Editing a nanobody against egg-white cystatin

The starting design was a 121-residue nanobody that the model could not place reliably on its target, egg-white cystatin, an inhibitor of cysteine proteases. All structures and binding outcomes here were computed, not measured.

Target sequence: RKASGTTGGFKAGTYLPPPHSTTKPGFPVPMDTDNPGVRKAARFGVYQYNNSSNDLFLFKEWQINKAMVQIVRGLKYMLHVEIGRTVCEKREHSSLDSCHFQRKKKLQQMLKCYFEVWIVPWLQKAHVPVALCH

Starting nanobody: EVQLVESGGRLVRTGGSLRLSCAASGFTFGDAVMGWFRQAPGKEREVVAAIIVSAGSTWHADFVKGRFTISRDNAKNTVYLQMNSLKPEDTAVYYCAAPLLDTADLGKLYWGQGTQVTVSS

Co-folded model of the target and the binder:
């Protein structure tokens, strides 16, 4: 009666196209903002923001205000997230888990973001087609 | 610890029906997204259906739409795959899977041991 912890041998590298295809998505449903999948998806949105930002410091999710989830050849998360500037500089490649938020008032910055994050766990892929922050 | 135990696979005739079960433990069932996958001999494992357990929202691959239905029973921490109008090409080992929720990456899927479904002509 024991499931093995053995990971299935999926071949990496098969990319699913963006969800503008003829495949009809499932109906979006609300999800608790403390759901582990929601928290993981929010972090991917933050990674995308940091990747495209010219800021000196990394930003980190401060609060997830709303989450919707939709099954579309994977999981599409639609998230409203507040993110804040941390003390970690981008070029230092620090793990966000170890970064705390800026305490100096002149360096503090909070942004209100909308993320769309598409995660396909069985293909080990994530894509952030929408990251709109201010 | 995560445990997934599939059951219900057997030999059935073309056109027949079968219900698979996957009993889950070691994680908060209501938080999960779970799926059924299958692997035919010589082929890669492919996703068949998925469910957002909290909402009961489901997704089915096009090759099984109208024939297979994923569902769950929250009281038993169990997901099901009802398979109708079975065809020989549905012959495969069927696996249930759940994401490992305690990692920061896309993660490791936990897999059951699989249950064999064989559809005869």
């Amino acid at each position: 009666r024991k499931a093995s912890g053995t990971t299935g041998g999926f071949k990496a590298g098969t990319y699913l196209p963006p969800p503008h295809s003829t495949t009809k998505p499932g109906f979006p449903v609300p999800m608790d903002t403390d759901n582990p999948g929601v928290r993981k998806a929010a972090r991917f949105g933050v990674y995308q923001y940091n990747n495209s930002s010219n800021d000196l410091f990394l930003f980190k999710e401060w609060q997830i205000n709303k989450a919707m989830v939709q099954i579309v050849r994977g999981l599409k998360y639609m998230l409203h997230v507040e993110i804040g500037r941390t003390v970690c500089e981008k070029r230092e490649h620090s793990s966000l888990d170890s970064c705390h938020f800026q305490r100096k008032k002149k360096l503090q910055q909070m942004l209100k973001c909308y993320f769309e994050v598409w995660i396909v766990p069985w293909l080990q892929k994530a894509h952030v087609p929408v990251a709109l922050c201010h | 610890e995560v445990q997934l135990v599939e059951s219900g696979g057997r030999l059935v005739r073309t056109g027949g029906s079968l219900r698979l079960s996957c009993a889950a433990s070691g994680f908060t069932f209501g938080d999960a997204v779970m799926g059924w996958f299958r692997q035919a001999p010589g082929k890669e494992r492919e996703v068949v259906a998925a469910i957002i357990v909290s909402a009961g929202s489901t997704w089915h691959a096009d090759f099984v739409k109208g024939r297979f239905t994923i569902s769950r029973d929250n009281a038993k921490n169990t997901v099901y795959l009802q398979m109708n109008s079975l065809k020989p090409e549905d012959t495969a080992v069927y696996y249930c899977a759940a994401p490992l929720l305690d990692t920061a990456d896309l993660g490791k899927l936990y897999w059951g041991q699989g249950t064999q479904v064989t559809v005869s002509s």

Numbering ran sequentially along each chain, not by an antibody scheme. Each candidate carried edits to the working design, the best nanobody up to that point.

The first candidate put tryptophan in place of Ile52 and valine in place of Thr58, both in CDR2 and neither with assignable contacts. Of the two designs, the better predicted binder was the starting one. The candidate also lacked a reliable pose, so contacts could not explain the difference.

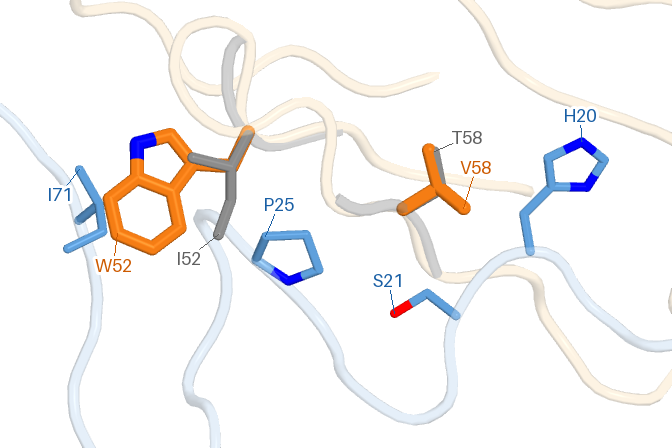
Tryptophan in place of Ile52 and valine in place of Thr58, with old side chains gray, new ones orange, and target His20, Ser21, Pro25 and Ile71 blue. Dashes in these pictures mark polar contacts in a single prediction; the text counts only contacts that most of the models share.

Next came glutamate in place of Ile51 in CDR2, with serine in place of Leu106 and isoleucine in place of Gly107 in CDR3. None had known partners. The model suggested that these edits hindered recognition, and they were dropped. The pose remained uncertain, as did the cause.

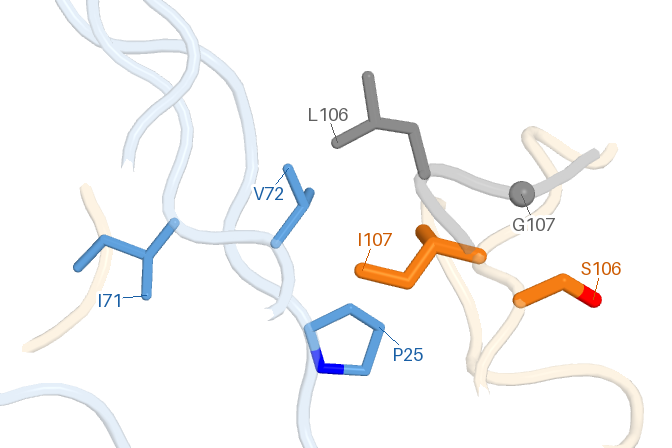
Serine in place of Leu106 and isoleucine in place of Gly107, with target Pro25, Ile71 and Val72.

Within the still unplaced CDR3, serine went in place of Thr103 and tyrosine in place of Lys108. Predicted binding was about the same. No dependable pose emerged, and the starting design stayed.

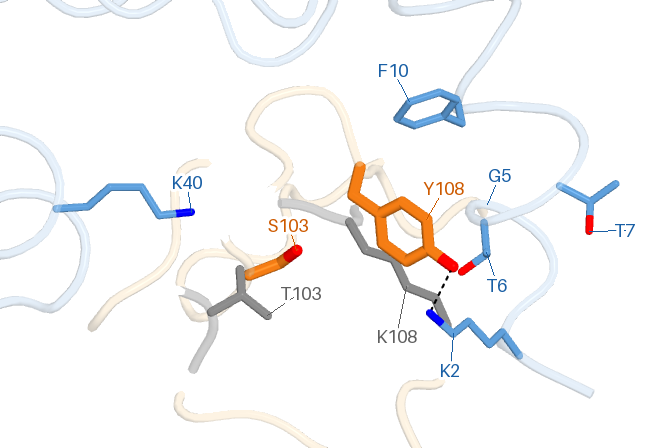
Serine in place of Thr103 and tyrosine in place of Lys108, with target Lys2, Phe10 and Lys40.

Another CDR3 candidate had serine in place of Ala104 and threonine in place of Gly107, again with no earlier contacts to consult. The computed result was a gain in binding, and this became the working design. A defined pose appeared, with Thr107 against target Pro121, Gln124 and Lys125 and Ser104 grazing target Lys40. Threonine plausibly supplied packing surface that glycine lacked, though the edits were not tested separately.

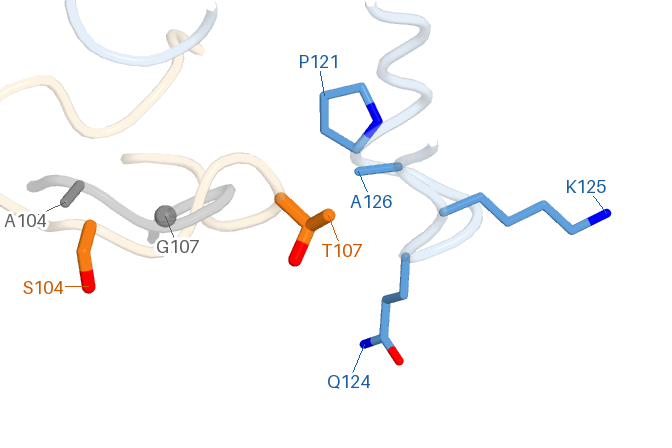
Serine in place of Ala104 and threonine in place of Gly107, with target Pro121, Gln124 and Lys125.

Tyrosine was then tried in place of Asp105, a CDR3 residue in light contact with target Lys40. Between the working design and this variant, the prediction favored the working design by far. The defined pose was lost. Aspartate may have complemented the lysine's positive charge, or the ring may have been too bulky.

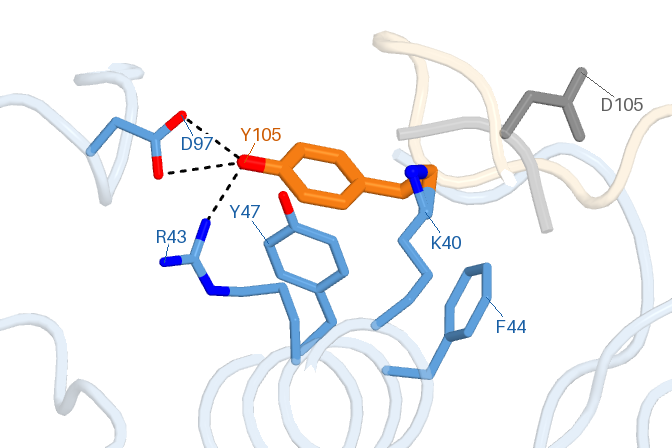
Tyrosine in place of Asp105, with target Lys40, Arg43, Phe44 and Tyr47.

The next candidate combined proline in place of Val33, alanine in place of Thr103 and phenylalanine in place of Leu109. Val33 in CDR1 had brushed target Leu75, Thr103 had a backbone hydrogen bond to target Lys40, and Leu109 lay against target Pro121. The model indicated that recognition was severely hindered, and the edits were discarded. No reliable pose remained. Proline could have distorted the backbone, or phenylalanine crowded the interface.

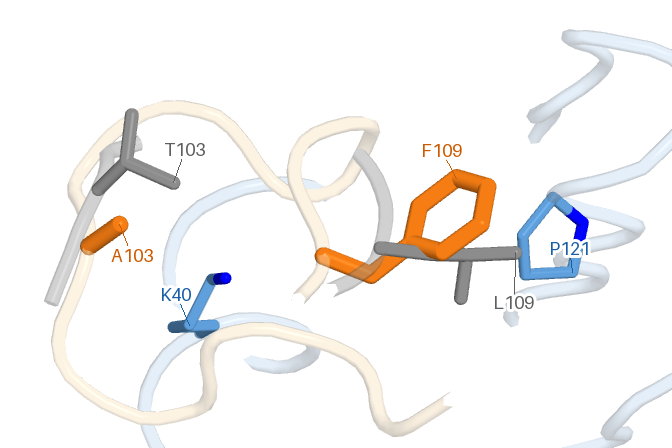
Alanine in place of Thr103 and phenylalanine in place of Leu109, overlaid on the earlier pose with target Lys40 and Pro121.

CDR3 then received lysine in place of Leu100, aspartate in place of Thr103 and glycine in place of Thr107. Leu100 and Thr103 had backbone hydrogen bonds to target Lys40, while Thr107 rested on target Pro121, Gln124 and Lys125. Predicted binding was weaker, so the working design stood. The pose became uncertain, perhaps through losing the threonine's packing or bringing a positive charge near the target's lysine.

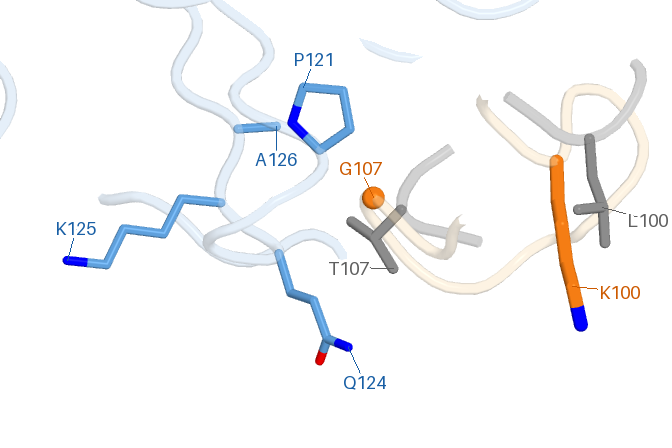
Lysine in place of Leu100 and glycine in place of Thr107, with target Pro121, Gln124 and Lys125.

Serine next went in place of each of Gly30, Trp59 and Thr103. Gly30 in CDR1 had no consistent partner, Trp59 in CDR2 leaned on target Ile71, and Thr103 had its backbone bond to target Lys40. The result was a gain in modelled binding, and all three edits were kept. Each serine behaved like its predecessor, so the contacts offered no clear explanation. A smaller residue at position 59 may have let CDR2 sit more comfortably.

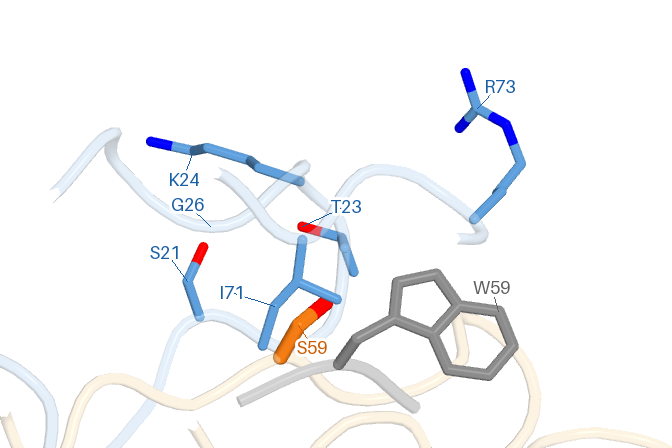
Serine in place of Trp59, with target Lys24, Ile71 and Arg73.

Aspartate in place of Ala55 was paired with serine in place of Asp102. Ala55 in CDR2 had packed against target Val29, and Asp102 in CDR3 just reached target Lys40. Of the two designs, the working design was much the better predicted binder and was retained. The candidate could not be placed reliably. A carboxylate beside nonpolar valine was a likely cost, though losing Asp102 could also have mattered.

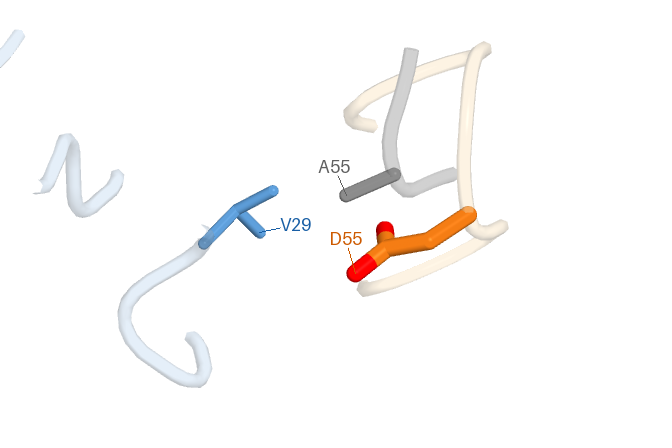
Aspartate in place of Ala55, with target Val29.

The following candidate had tryptophan in place of Ser59, alanine in place of Ser104 and glycine in place of Thr107. Ser59 had contacted target Ile71, Ser104 had grazed target Lys40, and Thr107 had covered target Pro121, Gln124 and Lys125. The model suggested greatly impaired recognition, and these reversions were dropped. Trp59 still met target Ile71, but Ala104 had no steady partner and Gly107 made only glancing contacts. Binder Leu106 left target Lys40 and picked up target Lys125 and Ala126, suggesting that CDR3 had slipped.

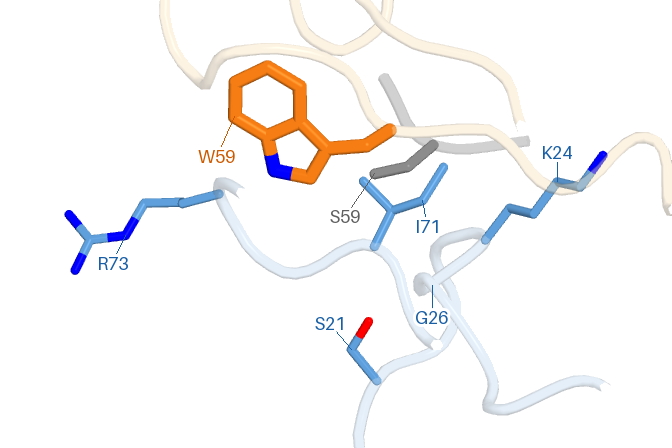
Tryptophan in place of Ser59, with target Lys24, Ile71 and Arg73.

Leucine was tried alone in place of Pro99, a CDR3 residue with no consistent target contact. Predicted binding was much stronger, and this became the working design. Leu99 packed against target Leu75 and the pose shifted. Binder Ala55 and Ser57 gained contact with target Phe27, Ser57 also hydrogen bonding to its backbone. Binder Asp31 lost its contacts with target Asn35 and Pro36, and binder Ser103 its bond to target Lys40. The added hydrophobic contact, perhaps with relief from proline's backbone constraint, apparently outweighed those losses.

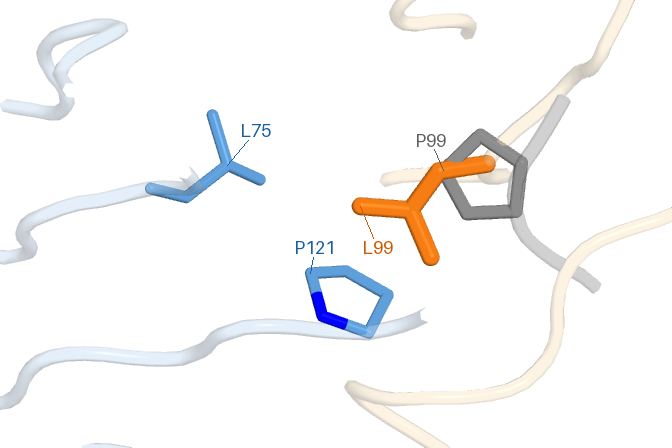
Leucine in place of Pro99, overlaid in the new pose with target Leu75 and Pro121.

Then came tyrosine in place of Ile52 and threonine in place of Leu101. Ile52 had nestled among target Val29, Val69 and Ile71, while Leu101 touched target Met31 and made a backbone hydrogen bond to target Asn35. The computed result was a large loss in binding, and neither edit was kept. Contacts with target Val69 and Met31 disappeared. The pose moved, parting binder Ala50 from target Ile71 and breaking the bonds from binder Ser59 and His60 to target Lys24. This hydrophobic surface seemed to prefer the original aliphatic shapes.

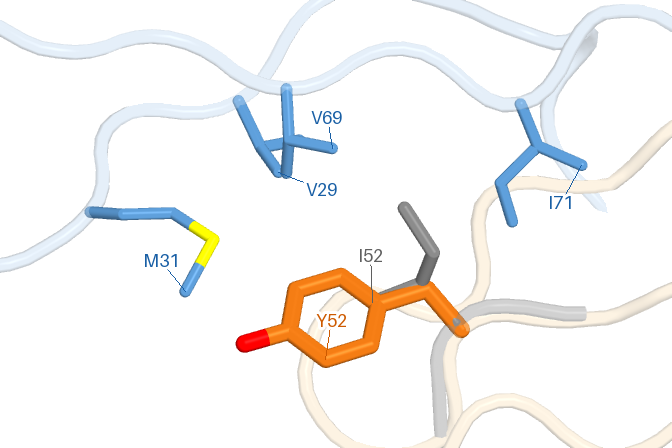
Tyrosine in place of Ile52, with target Val29, Met31, Val69 and Ile71.

Another candidate carried tryptophan in place of Ser59, alanine in place of Leu99 and tyrosine in place of Asp102. Ser59 had touched target Ile71 and bonded to the backbone of target Lys24, Leu99 had met target Leu75, and Asp102 had skimmed target Asn35 and Pro36. Of the pair, the working design was by far the better predicted binder and stayed. Trp59 packed against target Ile71 and Arg73 without the serine's hydrogen bond, Ala99 had no steady contact, and Tyr102 lay on target Asn35. Backbone bonds from binder His60 to target Lys24 and binder Asp62 to target Thr22 also vanished. Bulk at 59 and lost reach at 99 were both plausible causes.

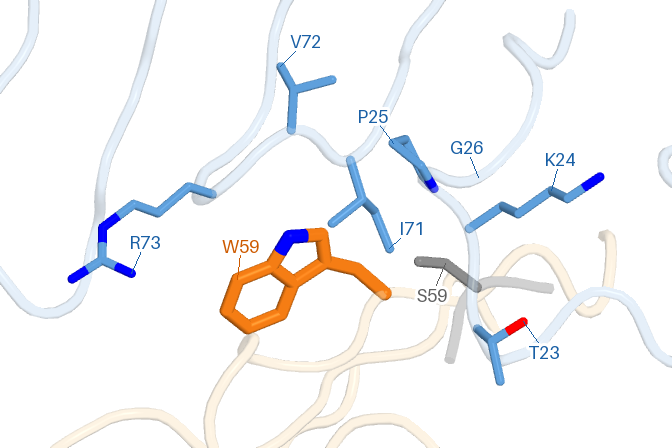
Tryptophan in place of Ser59, with target Thr23, Lys24, Ile71 and Arg73.

Tryptophan went in place of Leu106, which sat among target Gly37, Lys40, Ala41, Phe44, Tyr77 and Ile119. The model suggested that this strongly hindered recognition, so leucine stayed. Trp106 reached target Ala126 but lost target Ala41 and Tyr77, and binder Thr107 no longer packed against target Pro121 and Gln124. The indole was probably too large to seat in this pocket without displacing its neighbor.

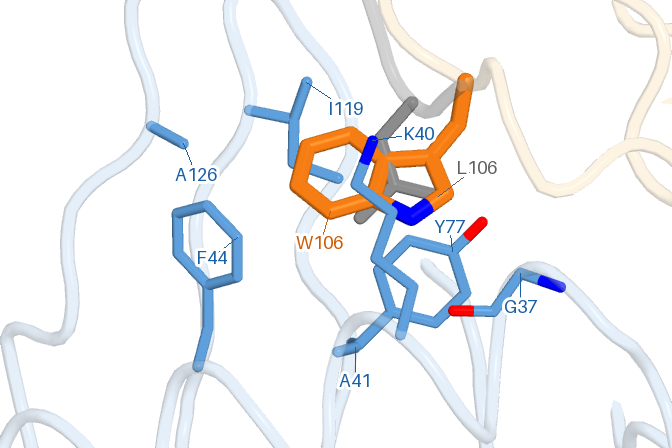
Tryptophan in place of Leu106, with target Ala41, Phe44, Tyr77, Ile119 and Ala126.

Glutamine in place of Ala50 came with methionine in place of Ser104. Ala50 had rested on target Ile71, and Ser104 lightly touched target Pro36 and Lys40. Predicted binding was far weaker, and the edits were set aside. With no trustworthy pose, crowding by the longer side chains was only a guess.

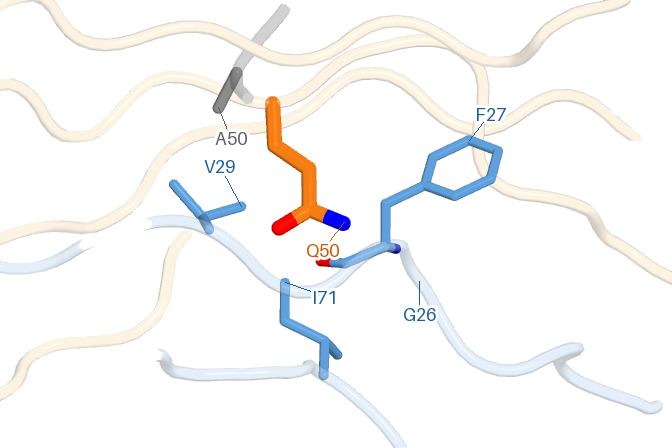
Glutamine in place of Ala50, with target Phe27, Val29 and Ile71.

Glutamate in place of Gly56 was combined with arginine in place of Leu106. Gly56 in CDR2 had brushed target Phe27, and Leu106 filled the pocket beside target Phe44. The modelled result was a large loss in binding relative to the working design. No reliable pose was found. Arginine likely suited neither the mostly nonpolar pocket nor nearby target Lys40, though glutamate may have contributed.

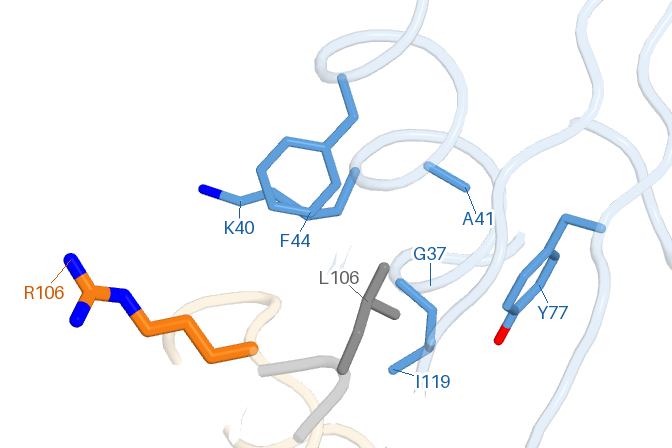
Arginine in place of Leu106, overlaid on the earlier pose with target Lys40, Phe44, Tyr77 and Ile119.

The best design overall was the one that gained Leu99, and it was predicted to bind far better than the start. It also carried forward Ser30, Ser59, Ser103, Ser104 and Thr107.

Final nanobody: EVQLVESGGRLVRTGGSLRLSCAASGFTFSDAVMGWFRQAPGKEREVVAAIIVSAGSTSHADFVKGRFTISRDNAKNTVYLQMNSLKPEDTAVYYCAALLLDSSDLTKLYWGQGTQVTVSS

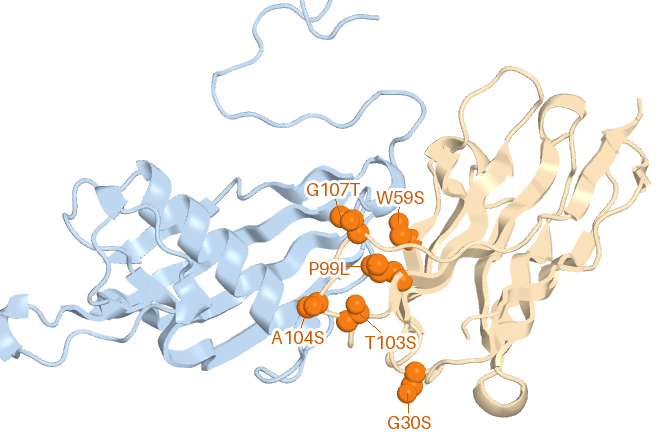
The final complex, with the target pale blue, the binder pale orange and side chains that differ from the start as orange spheres.

The predictions favored aliphatic side chains of closely matched size. In CDR3, Leu106 filled the pocket around target Ala41, Phe44, Tyr77 and Ile119, Leu99 reached target Leu75, and Leu101 met target Met31. Binder Thr107 both packed against and hydrogen bonded to target Gln124, while binder Leu109 and framework Phe37 and Val47 gathered around target Trp122. In CDR2, the favored design set compact Ala50, Ile52 and Ala55 against the target patch of Phe27, Val29, Val69 and Ile71. Small polar Ser57 and Ser59 of the binder bonded to the target's loop backbone, as did the backbone of framework His60 and Asp62.

The predictions most clearly disfavored large aromatics at binder positions 105 and 106. On the less direct evidence of combined edits, they also argued against added bulk at 50, 52 and 59, charge at 55 and 106, and trimming the side chains at 99 and 107.